User: The site on this DAK2 domain from Actinomycetota mixes exposed hydrophobic side chains with acidic ones. How can a 69-residue minibinder cover the first without stranding the second away from water?

Target sequence: MSFPSQISAIELLSAFRSIAQVVAEHEQALNRLQTEDEEDSGSAWESAREQELESEQGLEGEQGLEGEQGLEGESNPGVRENLRSDTSDSTGSDFDGTDFAGTDFAGTDLAGTDLARTLAAAVAVADGAADMAHLFDGLRRGAAEGAAGPAGQSLATVFSGLAEVLCNLDHLDGAGLALGLEVAAELLASQENGQNRGAMAAVLAATAAGALSAVDDGADLAEVVITAADEGLEELELGPQSNPDLADRGVVDAAAAGFLLMLDTLASVLTGEPLPSPPEDAPRLITGGLQFVVRCEVVAHEGCGLESANWLESTWHELGTLKLFDGIGPIWKAELLTTLPGEAVEAIFAVGRPQNLHIGLPTEPS

Starting binder: MSNSNPIDRSLYRRLRSKIEELREAGEELGEPAEVLARLPHLRSIFLVYGITDEETAEWIAEIIRELER

A model of the two together, with the target as the first chain:
């Protein structure tokens, strides 16, 4: 099975529609990267340590999950940020994209939301493009006109840099992508205050270096994209270690993470692999009808109060028959009869950590 | 974790690199959950891609077994 060494403008426009959809589906996950909750999740790990018995949490054992949650570890500020009303944006607000820095200063700067809006505007203007010149002229103009916040402005700059190279080509190939990323990174660097490790310009530069290296090694387009994203990811994770602004909050640059998700989505399109999925619905698995009792105590993360308890109760109610749920206080008690015990336990980690966890078969026939 | 899609392979390789760094620093790794707690930023990135803490812990356990062969 070989992957294409180049793709047409029509194929690339289709890929950008998928990319826009994936970024939109991930907008809240990206927004959560900006919150301080990530430090708070450390305490959940410490309690889980005492409960994991066979903590082979690899493929073999699903127990011992305790320490690993996503943490949105939900600090209180993260919850409040999710209530910002940028979601009311409509396509009728084309002035947003043409206001220069005004959009940057007026917005609340939810990077996932802002990227999704900006990318949707770019794709809408590029709609119907049948060659690279029309495609990237449309993406550039649509992103510039629709840019929302600092993340949207950065993406508009990226499309401007890509367009300087790719508008002149008949198709996208690895060499064109590498050069386009390099130009985009240079434009971002010229516009950002201080090129700090792990920030958007540095991540883009790392993606360009990765793409160029892959081209030099003779990689096909998909491998060029995969290598670019991998090098960008390495740079992204250095931000909290080396960049004072990111380190102070313990976060990665969420706009840069969103751009890497765009590259990874392009890689999925090129390889025919499933598109990235956000954290979410677990499919109901058929276990032969066999039901399990999941019984535990939940030690809530700091900042997870009544709303988080209500969310877990509602989530568990969707997974089966909720026998007991007491979500009051710092330790919640819960018992669920479910055919999906793994998903039940995974849901706990969103709001806390389990202790005294029991998963077994019901003792009474029904 | 071997024949999964390219994104998963890239993330797995990144996780392995971080675990190797911990071992080179002389640290006892311990349980996968404890290892994950020491990698909060990579964990956050994995969660964006829908990779749960349970899945990441499974990857850590596999990596530890591979490194201890």
């Amino acid at each position: 099975m070989s992957f294409p060494s180049q793709i047409s403008a029509i194929e690339l426009l289709s890929a950008f529609r998928s990319i826009a959809q994936v970024v939109a589906e991930h907008e809240q996950a990206l927004n959560r990267l900006q919150t301080e909750d990530e430090e708070d999740s450390g305490s959940a790990w410490e309690s889980a340590r005492e409960q994991e018995l066979e903590s082979e949490q690899g493929l073999e054992g699903e127990q011992g999950l305790e320490g690993e949650q996503g943490l949105e570890g939900e600090s209180n500020p993260g919850v409040r940020e999710n209530l910002r009303s940028d979601t009311s944006d409509s396509t009728g607000s084309d002035f947003d994209g043409t206001d220069f820095a005004g959009t940057d200063f007026a917005g609340t700067d939810l990077a996932g939301t802002d990227l999704a809006r900006t990318l949707a505007a770019a794709v809408a203007v590029a709609d119907g493009a049948a060659d690279m010149a029309h495609l990237f002229d449309g993406l550039r103009r649509g992103a510039a006109e629709g840019a929302a916040g600092p993340a949207g402005q950065s993406l508009a700059t990226v499309f401007s840099g890509l367009a300087e190279v790719l508008c002149n080509l008949d198709h996208l190939d690895g060499a064109g992508l590498a050069l386009g990323l390099e130009v985009a990174a240079e434009l971002l660097a010229s516009q950002e205050n201080g090129q700090n490790r792990g920030a958007m310009a540095a991540v883009l530069a790392a993606t360009a270096a990765g793409a160029l290296s892959a081209v030099d090694d003779g990689a096909d387009l998909a491998e060029v994209v995969i290598t670019a994203a991998d090098e960008g990811l390495e740079e992204l994770e250095l931000g909290p270690q080396s960049n004072p602004d990111l380190a102070d909050r313990g976060v990665v640059d969420a706009a840069a993470a969103g751009f890497l998700l765009m590259l990874d989505t392009l890689a999925s399109v090129l390889t025919g692999e499933p598109l990235p999925s956000p954290p979410e619905d677990a499919p109901r698995l058929i276990t032969g009808g066999l039901q399990f009792v999941v019984r535990c105590e939940v030690v809530a993360h700091e900042g997870c109060g009544l709303e988080s308890a209500n969310w877990l109760e509602s989530t568990w109610h969707e997974l089966g028959t909720l026998k007991l749920f007491d979500g009051i206080g710092p330790i919640w008690k819960a018992e669920l009869l479910t055919t999906l015990p793994g998903e039940a336990v995974e849901a706990i980690f969103a709001v806390g950590r389990p202790q005294n966890l029991h998963i077994g078969l019901p003792t009474e026939p029904s | 974790m071997s024949n999964s899609n390219p994104i998963d392979r890239s993330l797995y390789r990144r996780l392995r690199s971080k675990i190797e760094e911990l071992r080179e620093a002389g640290e006892e790794l311990g349980e996968p959950a404890e290892v994950l707690a020491r990698l909060p930023h990579l964990r956050s990135i994995f969660l964006v891609y829908g990779i749960t803490d349970e899945e990441t812990a499974e990857w850590i356990a596999e990596i530890i077994r591979e490194l201890e062969r």

Expert: The starting design sets helix 1 along the target's acidic Asp230, Glu234 and Glu237, and helix 3 against its Leu233, Leu236 and Val252. Residues numbered above 69 always belong to the target. All structures and binding effects here are a model's predictions, not measurements.

User: With the starting design as the baseline, does S10Q with G50E outperform it?

Expert: No, it is predicted to underperform badly. Binder Ser10 hydrogen-bonds to Asp230, and loop residue Gly50 grazes Ser277, Pro278 and Pro279. Glutamate might crowd that stretch, but the variant has no reliable pose to explain the loss.

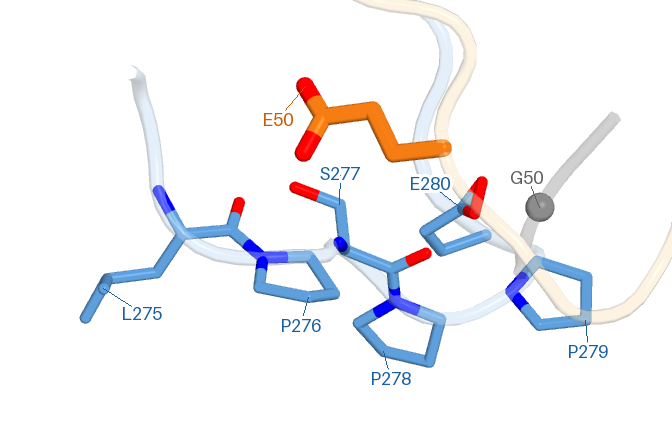
G50E overlaid on the baseline pose near Ser277 to Pro279, with old side chains gray, new ones orange and target residues blue. Here and below, any dashes link polar atoms that lie close in one sampled model; a bond that most other predictions lack is treated as absent in the text.

User: Would S10R with H41G outcompete the baseline?

Expert: Yes, plausibly by a wide predicted margin. Binder Arg10 replaces serine's hydrogen bond with salt bridges to both Asp230 and Asp264, and packs against Ile226. Gly41 gives up histidine's contacts with Pro240 and Gly250, but the binder shifts, letting Ser44 hydrogen-bond to Val252's backbone. Arginine's length and charge seem suited to the two aspartates, though either substitution could contribute. This becomes the baseline.

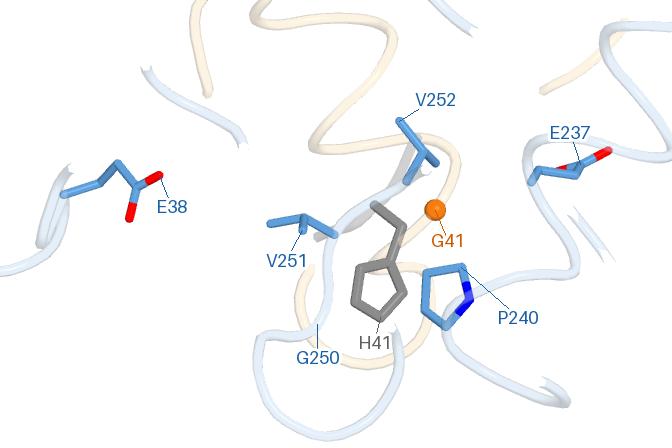
H41G near target Pro240, Gly250 and Val252.

User: In your opinion, does R13E with I45M push affinity up or down?

Expert: Down, in the prediction. Glu13 loses arginine's salt bridge to Asp230, as does Arg10 in the shifted pose. On helix 3, Met45 trades isoleucine's contacts with Leu233, Leu236, Glu237 and Val252 for Ala257, Leu260 and Leu261. Added acid and altered packing are both possible causes.

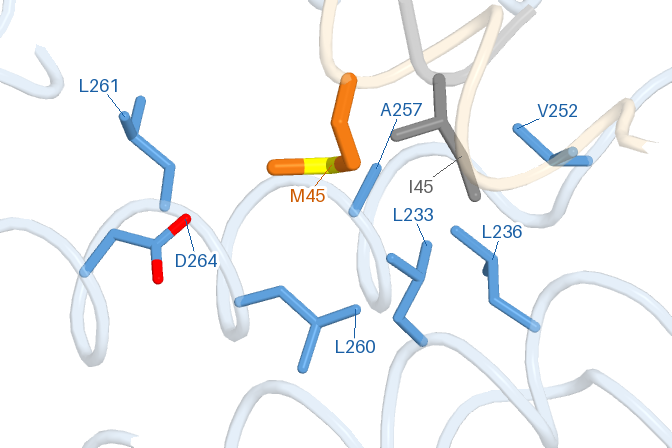
I45M among target Leu233, Leu236, Val252 and Leu260.

User: P6E with G41S: good idea or bad for binding?

Expert: Neither, really; predicted binding holds steady. Where Pro6 packs against Glu273, Glu6 makes a backbone hydrogen bond but brings like charges together. Ser41 adds a hydrogen bond to Glu237's backbone, while Pro40 leaves Pro240. Gains and losses may cancel, and the baseline stays.

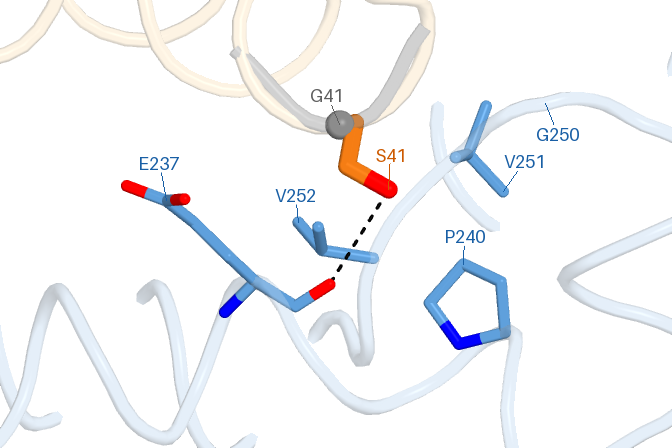
G41S near target Glu237 and Pro240, with the old binder overlaid on the new pose.

User: Should I expect N3R with G41R to leave binding intact, or change it?

Expert: Expect it intact. Binder position 3 makes no lasting contact either way. Unlike glycine, Arg41 packs against Glu237, Pro240, Gln241, Val251 and Val252, yet those extra contacts bring no predicted advantage, so the baseline keeps Gly41.

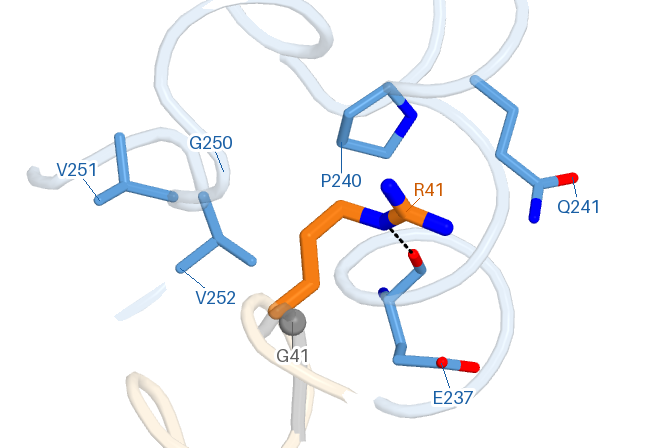
G41R near target Glu237, Pro240 and Gln241, with the old binder overlaid on the new pose.

User: Could R14Y with E34D weaken the interaction?

Expert: Unlikely; it is predicted to strengthen it. On helix 1, Tyr14 gives up arginine's salt bridges to Glu234 and Glu237, but packs against both and Leu233, and hydrogen-bonds to Glu237. Leu11 also reaches Leu233. A ring with a polar tip may suit this boundary between greasy and acidic surface. Binder position 34 makes no steady contact, though an indirect effect remains possible. Both substitutions enter the baseline.

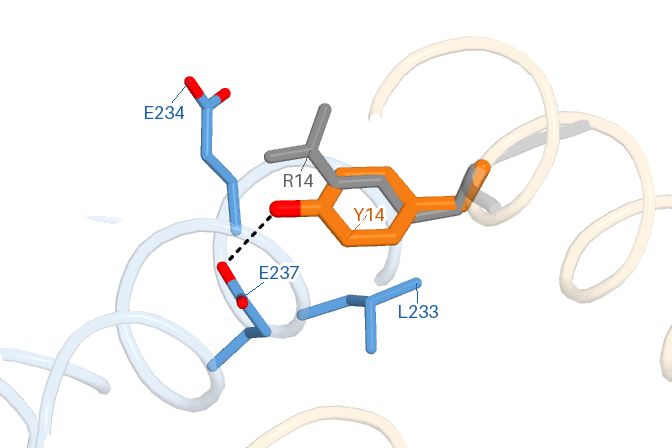
R14Y beside target Leu233, Glu234 and Glu237.

User: Does K18A with P40S outperform that baseline?

Expert: No, it is predicted to do far worse. Ala18 cannot keep lysine's salt bridge to Glu237, and Tyr14's hydrogen bond there disappears too. Ser40 touches Gly250 just as proline does. The loosened hold on Glu237 may matter, as may losing proline's rigidity in helix 3.

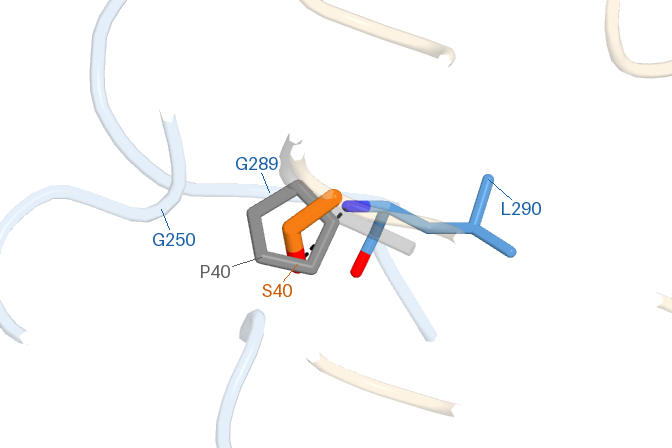
P40S near target Gly250, with the old binder overlaid on the new pose.

User: Would I45L with Y49F outcompete the baseline?

Expert: No, the prediction has it losing heavily. Leu45 retains Leu233 and Leu236 but loses Glu237 and Val252. Also on helix 3, Phe49 still touches Leu261 but lacks the hydroxyl that bonds tyrosine to Asp264 and Leu261's backbone. These conservative changes keep hydrophobic character while apparently sacrificing fit.

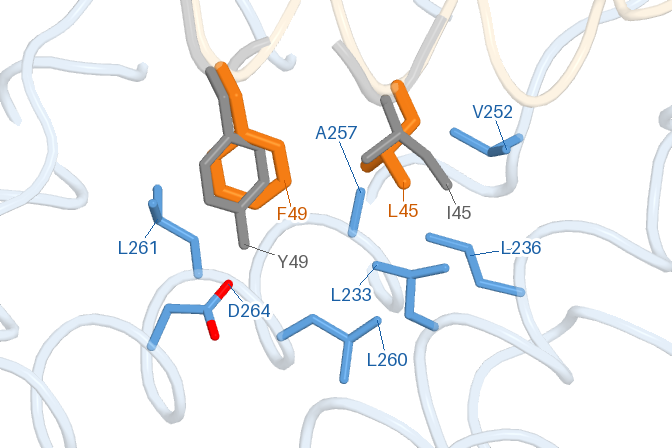
I45L and Y49F near target Leu233, Val252, Leu261 and Asp264.

User: Which way does R38E with Y49F push affinity?

Expert: Sharply down, by prediction. Binder position 38, in helix 2, only brushes Gln241 with either side chain. Phe49 packs against Leu260 and Leu261 but again loses both hydrogen bonds, and Lys18's salt bridge goes too. Two poor rounds sharing Y49F suggest the hydroxyl matters, though neither isolates it.

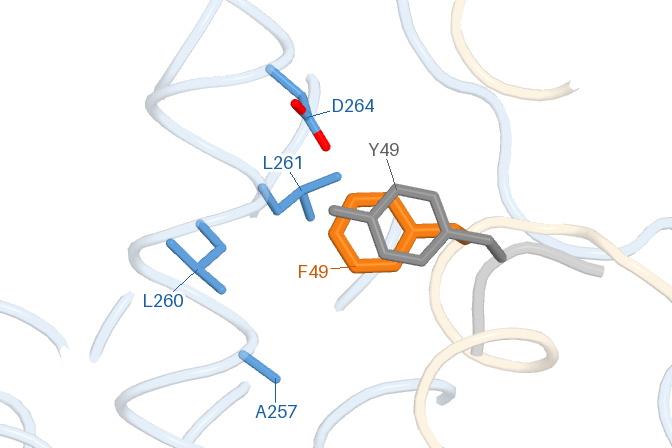
Y49F beside target Leu260, Leu261 and Asp264.

User: Y14R, R38Q and S44Y together: good idea or bad?

Expert: Bad; predicted binding drops steeply. Arg14 swaps the hydrogen bond to Glu237 for a salt bridge, and Gln38 leaves Gln241. Tyr44 reaches target Leu33 but loses serine's hydrogen bond to Val252's backbone. The ring may be too bulky for that close approach, although undoing Tyr14 could also contribute.

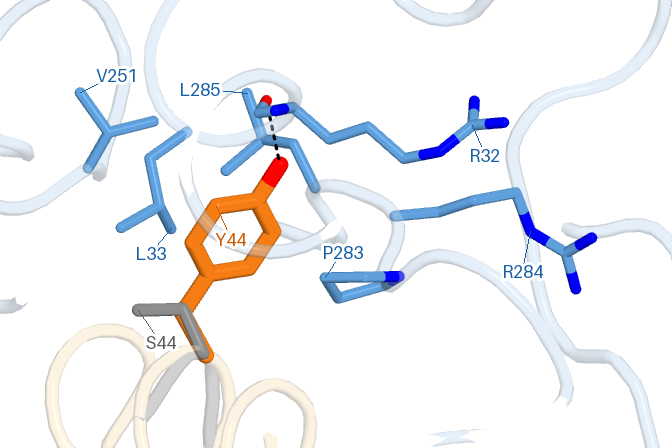
S44Y near target Leu33 and Val251, with the old binder overlaid on the new pose.

User: Should I expect L47Y with Y49P to change binding?

Expert: Yes, expect a change much for the worse. In the baseline, Leu47 only skims Pro279, while Tyr49 engages Leu261 and Asp264. Proline removes both ring and hydroxyl and could distort helix 3, but no trustworthy pose emerges to confirm this.

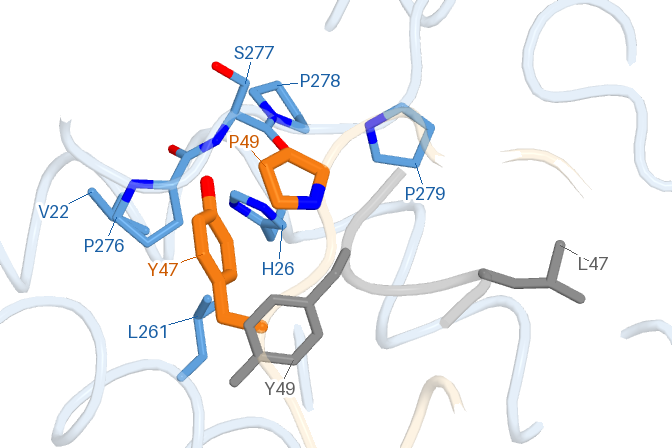
L47Y and Y49P overlaid on the baseline pose near target Leu261 and Pro279.

User: Could I7K, L39E and Y49L weaken the interaction?

Expert: Yes, the predicted weakening is large. Lys7 keeps Pro276 but loses isoleucine's packing against Asp264. Glu39, in a binder loop, gains a hydrogen bond to Gln241 but sits near the like-charged Glu237. Leu49 hardly reaches Leu261 and cannot make tyrosine's hydrogen bonds, so hydrophobicity alone again seems insufficient there.

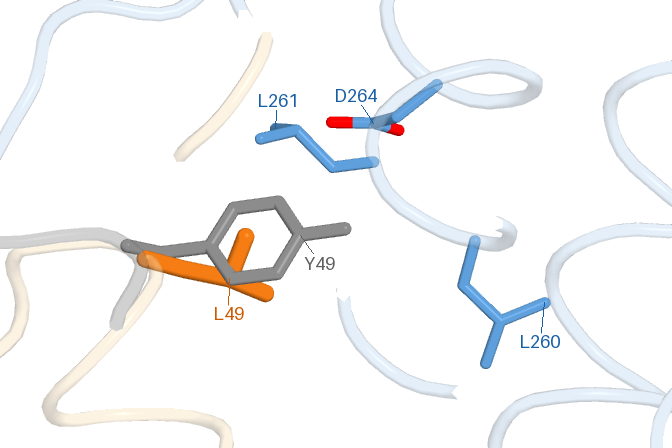
Y49L near target Leu260, Leu261 and Asp264.

User: Does P6L with S17K and K18R outperform the baseline?

Expert: Yes, it is predicted to. Leu6 extends proline's contact with Glu273 to Ile226 and Ala267, and adds a backbone hydrogen bond to Glu273. Lys17 forms a salt bridge to Glu234 where serine has no steady contact. Arg18 keeps the bridge to Glu237 and adds packing, while Arg9 pairs with Glu273. Helix 1 seems better matched at both ends, and all three substitutions join the baseline.

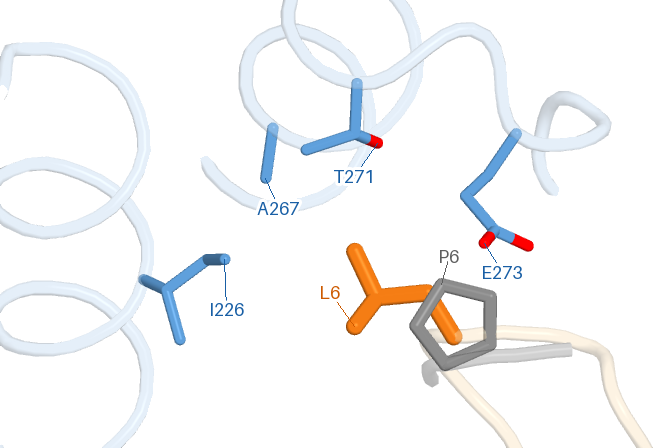
P6L beside target Ile226, Ala267 and Glu273.

User: Would R9G with L42M outcompete that baseline?

Expert: No, it is predicted to lose. Gly9 drops arginine's salt bridge to Glu273, and Leu6's backbone bond there disappears. Met42 packs against Glu237 as leucine does. Glycine might loosen helix 1, but the two effects cannot be separated.

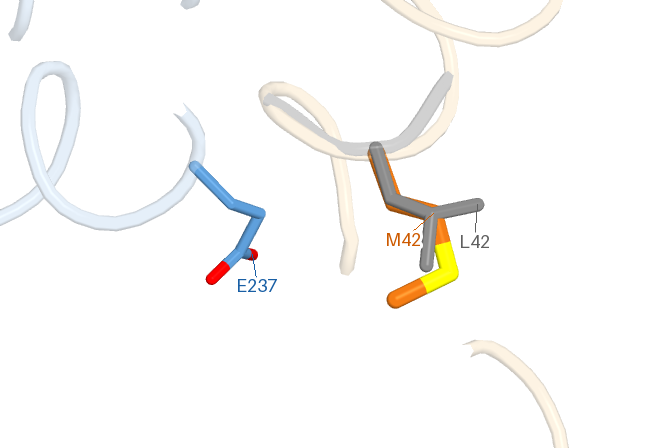
L42M beside target Glu237.

User: Does R10Y with R43Y push affinity up or down?

Expert: Far down, according to the model, which finds no dependable pose. Tyrosine cannot reproduce Arg10's salt bridges to Asp230 and Asp264, whereas Arg43 has no steady target contact to lose. That makes binder position 10 the likelier cause.

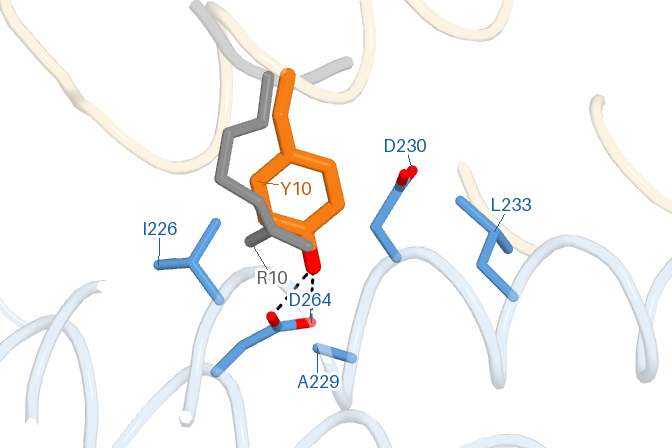
R10Y near target Asp230, Leu233 and Asp264.

User: R18M with D53K: good idea or bad?

Expert: Bad, with a large predicted drop. Met18 loses arginine's salt bridge and packing at Glu237, and Tyr14 lets go of that glutamate too. Lys53, in helix 4, gains a contact with target Trp45 that aspartate lacks. As with K18A, removing the charge at position 18 accompanies a loss, though neither round tests it alone.

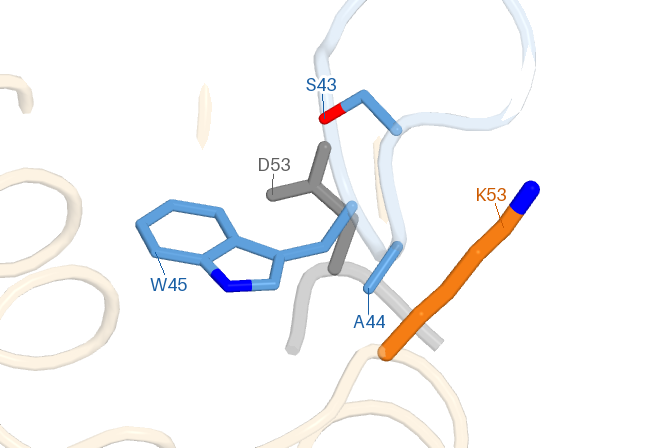
D53K near target Ser43, Ala44 and Trp45.

User: Should I expect R9A with E54D to leave binding intact?

Expert: Yes, it is predicted to stay about the same, so the baseline stands. Ala9 loses the salt bridge to Glu273, and binder position 54 has no steady contact either way. That bridge therefore looks dispensable, suggesting the earlier R9G and L42M loss comes from glycine's flexibility or from the methionine.

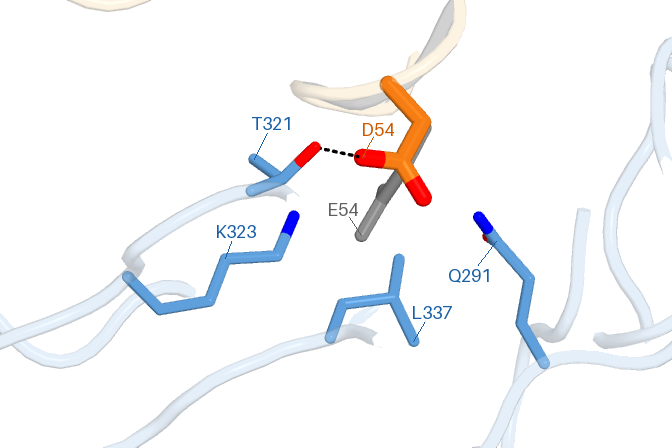
E54D near target Gln291 and Lys323, with the old binder overlaid on the new pose.

User: Which design comes out best, and what does this target want?

Expert: The best carries P6L, S10R, R14Y, S17K, K18R, E34D and H41G. It has a confidently modelled interface and is predicted to bind far better than the starting design.

Final binder: MSNSNLIDRRLYRYLRKRIEELREAGEELGEPADVLARLPGLRSIFLVYGITDEETAEWIAEIIRELER

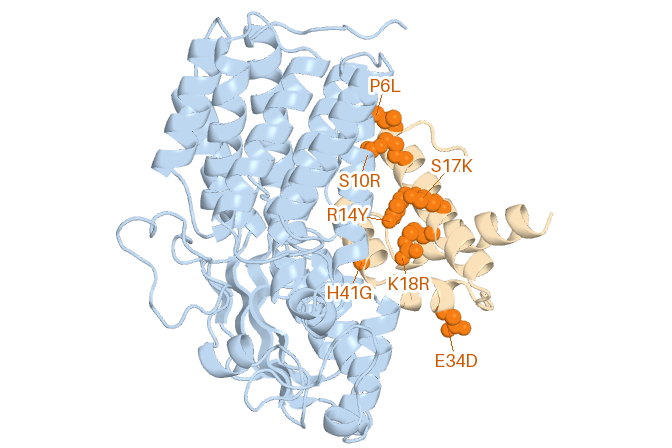
The final complex, with the target pale blue, the binder pale orange and side chains changed from the start as orange spheres.

Since every round combines substitutions, individual preferences are inferences. On binder helix 1, the predictions favor arginine at 10 between Asp230 and Asp264, tyrosine at 14 over Leu233, and positive side chains at 17 and 18 facing Glu234 and Glu237. Leucine at 6 extends the packing to Ile226 and Ala267.

On helix 3, they favor a small hydrogen-bonding serine at 44, isoleucine at 45 against Leu233, Leu236 and Val252, and tyrosine at 49 with its hydroxyl reaching Asp264. Val48, never varied, covers target Ala29, Leu30 and Leu33. Position 41 tolerates glycine, serine or arginine, and position 9 accepts alanine.

The predictions argue against neutral side chains at 10 or 18, bulk at 44, leucine or methionine at 45, and any loss of the hydroxyl at 49. More tentatively, they discourage glycine at 9 and glutamate at 13 or 39, beside the target's own acids.